Shaping a minibinder against a DUF4258 domain

A phenylalanine sits on one strand of our target, a DUF4258 domain-containing protein from Vogesella sp. EB, with aliphatic residues, a histidine and a tyrosine on the strands around it and several arginines nearby. The binder is a helical miniprotein of 67 residues.

The target sequence is: MIISSPHALANHPLVPHAWQRMQQRGIPPELVEQVLRYGRVIYARGLQFRVIGRKEVDFFASRGINLRAAEGVHVLVQADGSVLTTYRNHNLRAIRPCKRKHAMHH

The starting design is: PELSEEQVNRILHAAADAYLAGDKERAIRLLDLLSPREQRVAVRLYREALPETRADFAEVVREVLGQ

This is the structural model for those sequences.
């Protein structure tokens, strides 16, 4: 019996395609665990939108917890607690992030 | 309250991920979370996506959203 099972993944099993996407996107299970444990959560439509952003990295660094590797990792959790999928920010390029003015020239 | 465009986009990507993995039923369930107005946002996001992202979504949009 393996005793090193993390509590976050034990409570949030991944659906089969989420495992495939995690591997394809180079997101190790420990980063998913970090997002589930420390990420900010927005609830909508019975889904949980969990993410570690700069604010979370900075906050937890002051407490001795290094989340830098998980910055920009998103985890989508459904109502039954299972993980539907996980992404890095660049996997979500369908949204146009260039709305920020400092990257634009006239 | 209505979902933001970011939340709609994330659900759309999750549905596309499920569909391309062969889980058509999950893709349908995910898109059914969107209101009719939010489904129109999803179609717009698909049309505005980068060319490589649009190829991934074309079958999802056609099959599930009824084009």

Every structure and every change in binding described here is computed, and none is measured. Each variant is made from the best design so far, the parent, and compared with it. Mutations are always in the binder.

We begin with p.Pro1Gln, at the binder's N-terminus. The starting design has no reliable placement on the target, so Pro1 has no contacts to describe. The variant is likely to bind about as well as the parent, and it is set aside. It finds no settled position either.

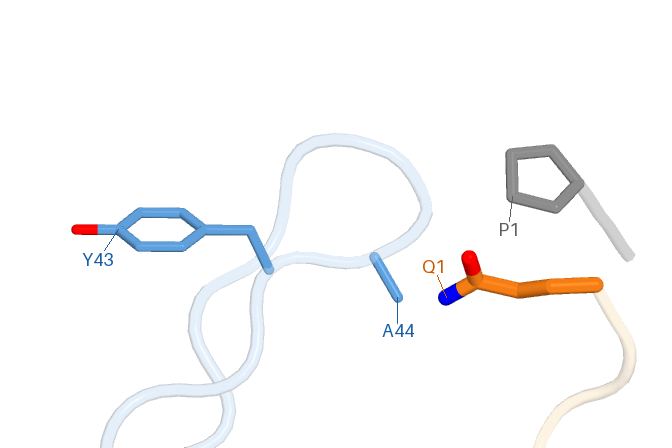
The p.Pro1Gln site near target Tyr43 and Ala44, with the old side chain gray, the new one orange and target residues blue. Throughout, dashed lines are the polar contacts of just the one model drawn; the discussion ignores those that don't recur across predictions.

Next, p.Leu50Asp puts a charge in the loop after the third helix, again with no dependable contacts for the old residue. Its predicted effect is to strengthen binding greatly, and this becomes the parent. The binder now has a defined position, yet Asp50 makes no lasting contact with the target. Perhaps it suits the loop better, or complements an arginine-rich surface from a distance, but the contacts do not say.

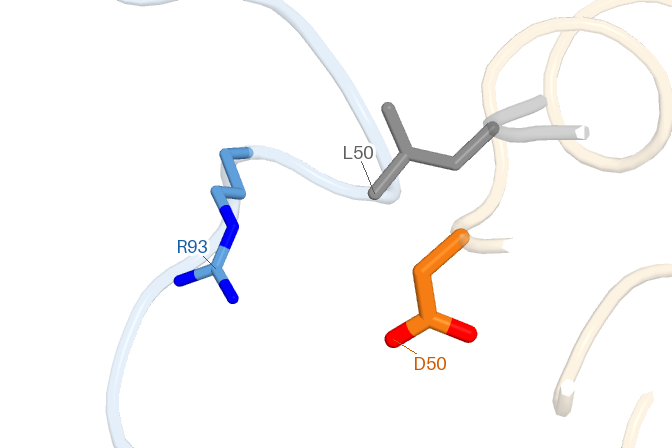
The p.Leu50Asp site with target Arg93.

In the fourth helix, p.Asp56Glu lengthens an acid that has no consistent partner on the target. The prediction is a probable impairment, and Asp56 stays. Glu56 only grazes target Arg25, so the extra reach buys no salt bridge, though that hardly explains a loss.

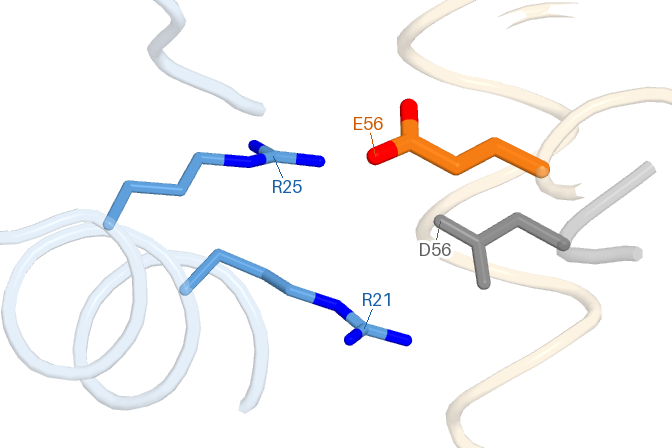
The p.Asp56Glu site with target Arg21 and Arg25.

Now p.Glu6Ser comes together with p.Leu33Ala. Glu6, in the first helix, brushes target His74. Leu33, in the second, rests against target Arg45 and Leu47 and hydrogen-bonds to Arg45 through its backbone. The pair makes predicted binding much weaker and is dropped. The binder loses its defined position. Alanine could keep a backbone bond but not leucine's hydrophobic packing, which is a plausible cause, although the serine may contribute.

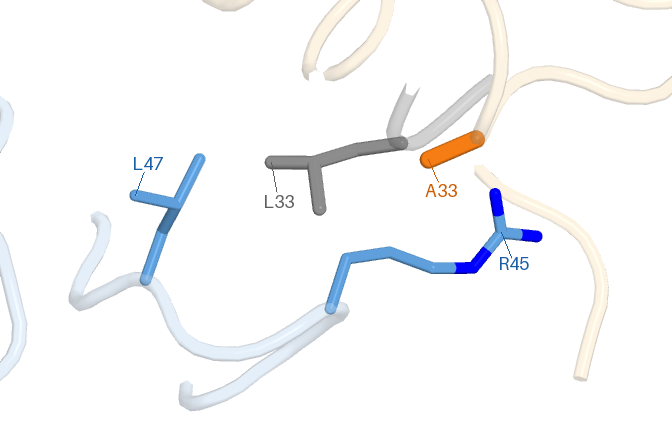
The p.Leu33Ala site with target Arg45 and Leu47.

Another pair is p.Glu2Ala with p.Arg26Tyr. Glu2, in the N-terminal loop, just reaches target Arg45, while Arg26, in the second helix, hydrogen-bonds to target Gln78 and lies against Leu84. This variant is likely to bind far less avidly than the parent, so neither mutation is kept. Again no reliable placement emerges. A rigid ring may be unable to copy arginine's mix of flexible aliphatic stem and polar tip, but we cannot separate that from the loss of Glu2.

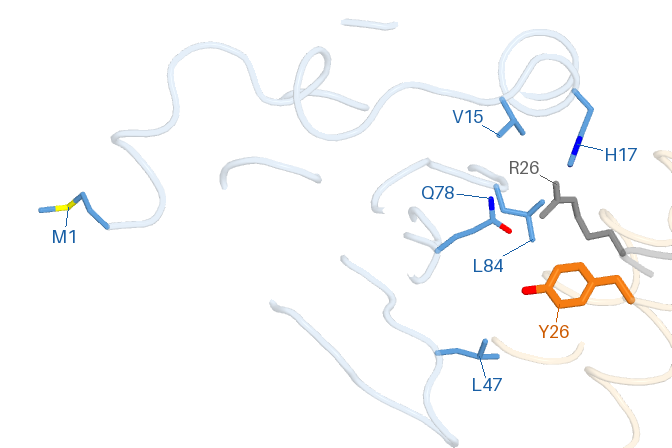
The p.Arg26Tyr site with surrounding target residues, including Leu47, Gln78 and Leu84.

With p.Glu48Lys we reverse a charge in the third helix, where the glutamate lightly touches target Ile95 and Pro97. The modelled effect is to weaken binding, and Glu48 stays. Lys48 holds no contact with the target. A positive charge may be unwelcome beside this basic stretch of the target.

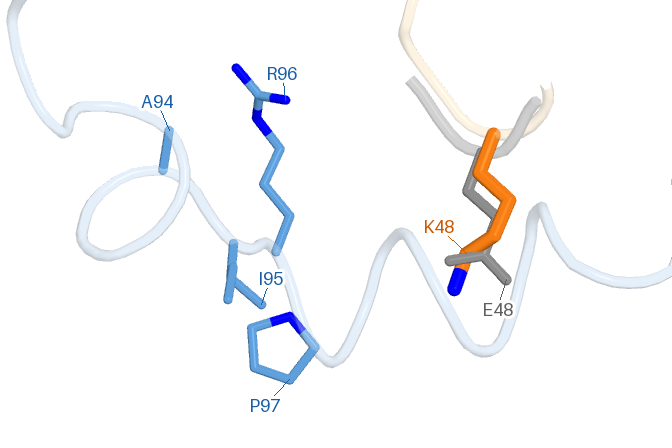
The p.Glu48Lys site with target Ala94, Ile95, Arg96 and Pro97.

The mutation p.Asp32Arg reverses a charge in the second helix, at a residue with no persistent target contact. It is computed as a probable impairment and is not retained. Arg32 also stays clear of the target. Elsewhere, binder Leu30 and Ala49 gain packing against target Leu84 and Ile95 respectively, and binder Glu52 forms a salt bridge with target Arg93. Those gains do not account for a loss; the binder's more positive overall charge might.

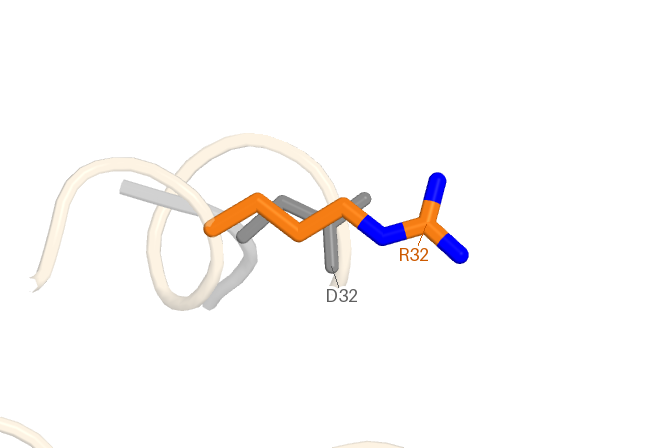
The p.Asp32Arg site, with no target residue near enough to draw.

Back in the first helix, p.Gln7Lys is combined with p.Arg10Leu. Both old residues lie against target Phe49, the phenylalanine on the sheet, and Arg10 also packs against and hydrogen-bonds to target His74 and Tyr87. Together they make predicted binding stronger, and both enter the parent. The binder shifts on the target. Lys7 meets target Ile42 as well as Phe49, and Leu10 sits among Phe49, His74, Leu76 and Thr85. A nonpolar side chain plausibly suits this largely hydrophobic patch better than a charged one, even without the hydrogen bonds, but the credit belongs to the pair.

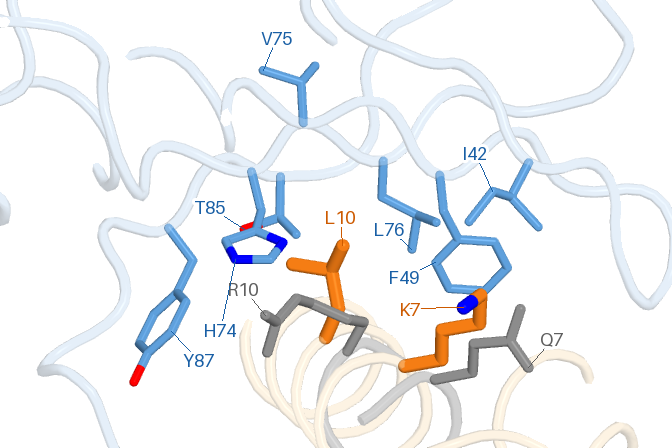
The p.Gln7Lys and p.Arg10Leu sites with target Ile42, Phe49, His74, Leu76, Thr85 and Tyr87.

The same positions change in p.Lys7Pro with p.Leu10Arg, replacing the lysine on target Ile42 and Phe49 and the leucine between Phe49 and Leu76. The variant is expected to bind far less avidly than the parent and is discarded. It has no dependable placement. Since the previous parent docked with Arg10, I suspect the proline, which lacks a backbone amide hydrogen and can distort a helix, though the arginine may add to the damage.

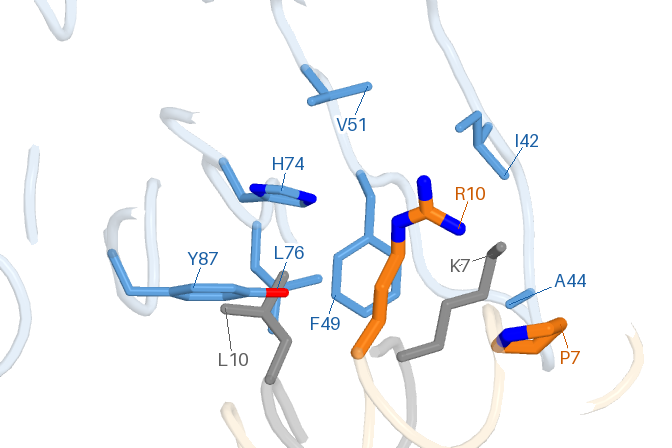
The p.Lys7Pro and p.Leu10Arg sites with target Ile42, Phe49, His74, Leu76 and Tyr87.

Then p.Glu2Gln neutralizes the glutamate that skims target Arg45. It is predicted to leave binding about as it is, and Glu2 remains. Gln2 makes the same glancing contact, so the charge here seems to matter little.

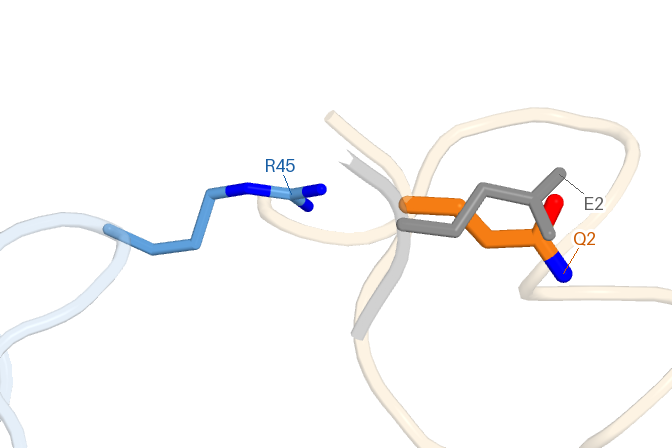
The p.Glu2Gln site with target Arg45.

In p.Leu10Met, we exchange the leucine nestled against target Phe49, His74, Leu76 and Thr85. The model gives a probable improvement, and Met10 is carried forward. It keeps Phe49, His74 and Leu76, gives up Thr85 and reaches Val75 and Tyr87, while binder Asn9 gains a hydrogen bond to target Tyr87. The longer, unbranched side chain probably fits the patch more closely while staying nonpolar.

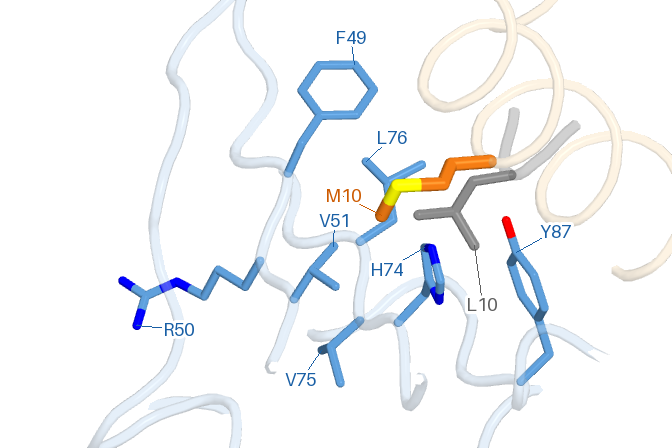
The p.Leu10Met site with target Phe49, His74, Val75, Leu76 and Tyr87.

The next variant joins p.Lys7Arg and p.Asp17Glu. Lys7 lies on target Ile42 and Phe49. Asp17, further along the first helix, rests against target Arg21, forms salt bridges with Arg21 and Arg25, and hydrogen-bonds to Thr85. These mutations make modelled binding much weaker, and both are left behind. The binder no longer docks reliably. Both charges are preserved, so size or geometry is the likely problem, at either position or both.

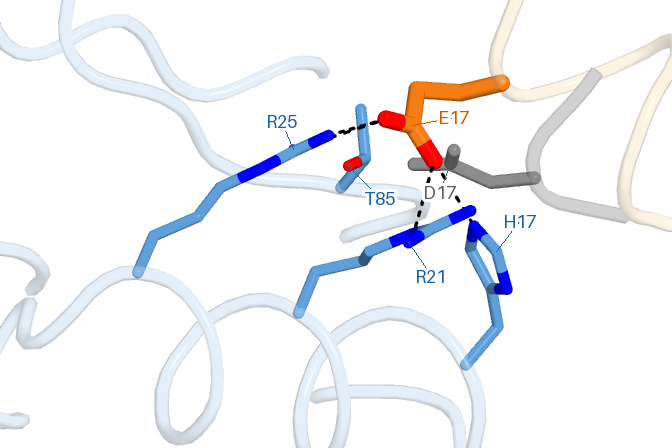
The p.Asp17Glu site with target His17, Arg21, Arg25 and Thr85.

Here p.Asp17Glu is paired with p.Met10Glu, altering both the aspartate between the arginines and the methionine on the Phe49 patch. The variant is likely to bind far less avidly than the parent, which stands. Glu10 touches target Phe49 and His74 and hydrogen-bonds to His74 and Tyr87, but loses Val75 and Leu76. Glu17 keeps both salt bridges and touches target Thr85 without the hydrogen bond. Binder Glu6 and Asn9 lose their hydrogen bonds to target His74 and Tyr87, while binder Leu45 picks up target Ala94. Burying a carboxylate is probably costly, but Glu17 appears in both poor pairs and may share the blame.

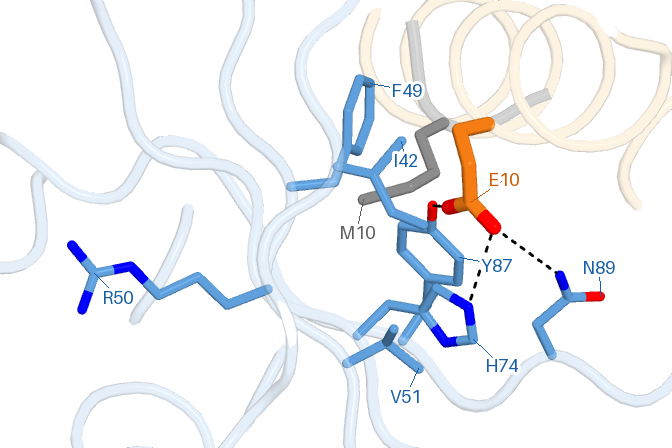
The p.Met10Glu site with nearby target residues, including Phe49, His74 and Tyr87.

In the third helix, p.Glu38Asp shortens an acid that forms a salt bridge with target Arg45. Its computed effect is to weaken binding greatly, so Glu38 stays. Asp38 still makes the bridge, and the contacts leave the loss unexplained. Aspartate's shorter reach or lower helix propensity could be responsible.

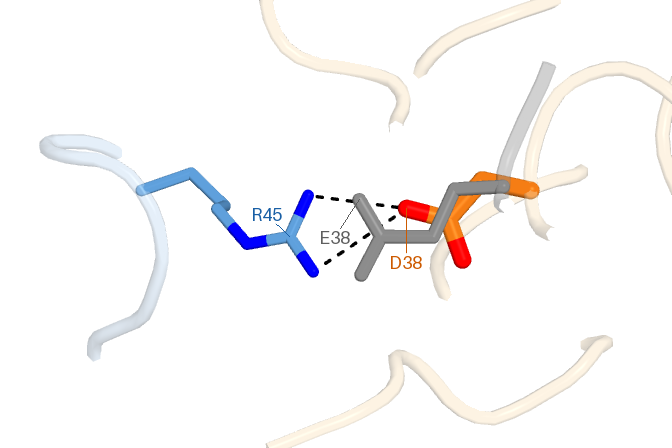
The p.Glu38Asp site with target Arg45.

At the end of the first helix, p.Ala21Glu replaces an alanine that sits against target His17. The prediction is a probable impairment, and the alanine is kept. Binder Glu21 still touches His17 and forms a salt bridge with target Arg21, but binder Asp56 loses the bridge it has by now made to that arginine. The new acid seems to compete for a partner already taken.

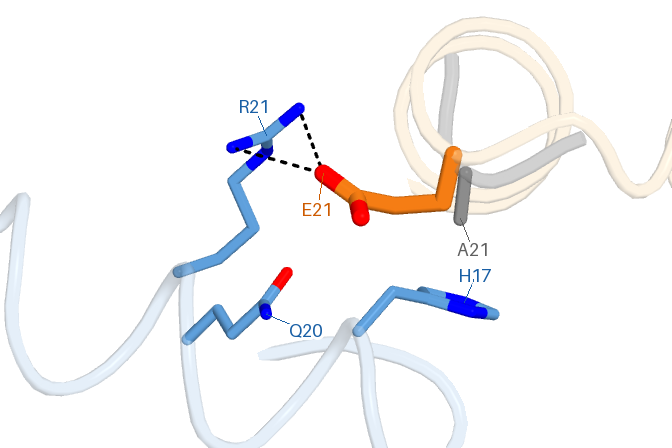
The p.Ala21Glu site with target His17, Gln20 and Arg21.

Next, p.Lys7Gln accompanies p.Val43Ile. Lys7 contacts target Ile42 and Phe49, whereas Val43, in the third helix, has no regular target contact. The pair makes predicted binding stronger, and both are kept. The restored Gln7 touches Phe49 but not Ile42, and Ile43 remains off the interface. Removing a positive charge may help, as may isoleucine's effect on the binder's own helix, but neither is tested alone.

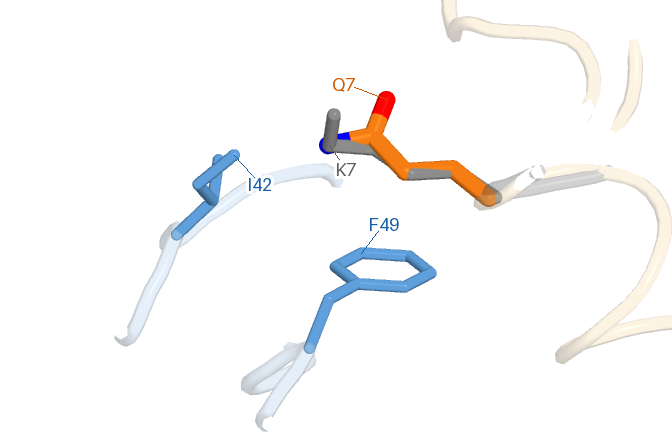
The p.Lys7Gln site with target Ile42 and Phe49.

That variant is the best of the run, with a confidently modelled interface and far better predicted binding than the start. Its net mutations are p.Arg10Met, p.Val43Ile and p.Leu50Asp.

The final sequence is: PELSEEQVNMILHAAADAYLAGDKERAIRLLDLLSPREQRVAIRLYREADPETRADFAEVVREVLGQ

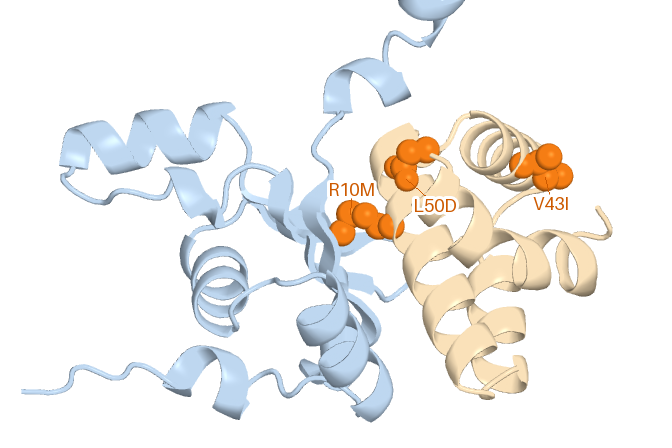
The final complex, with the target pale blue, the binder pale orange and side chains that differ from the start as orange spheres.

For this target, the predictions favor a helix laid across the sheet with a flexible, nonpolar residue at binder position 10, methionine being the best tried, against target Phe49, His74, Val75, Leu76 and Tyr87. Binder Gln7, Ile11 and Leu33 extend the packing over target Phe49 and Leu47, and Arg26 and Leu30 cover target Leu84. Around this core they favor acids of the right length: binder Asp17 for target Arg21 and Arg25, Glu38 for Arg45, Asp56 for Arg21 and Glu6 for Arg40. The evidence for positions 6, 17, 26 and 33 comes only from paired mutations, and positions 11 and 30 are untested. Aspartate is also favored at binder position 50, despite making no steady contact.

The predictions argue against a charge at position 10, proline within the first helix, turning the binder's acids into bases, and crowding another acid onto target Arg21. They also caution against treating aspartate and glutamate as interchangeable, even when the salt bridge survives.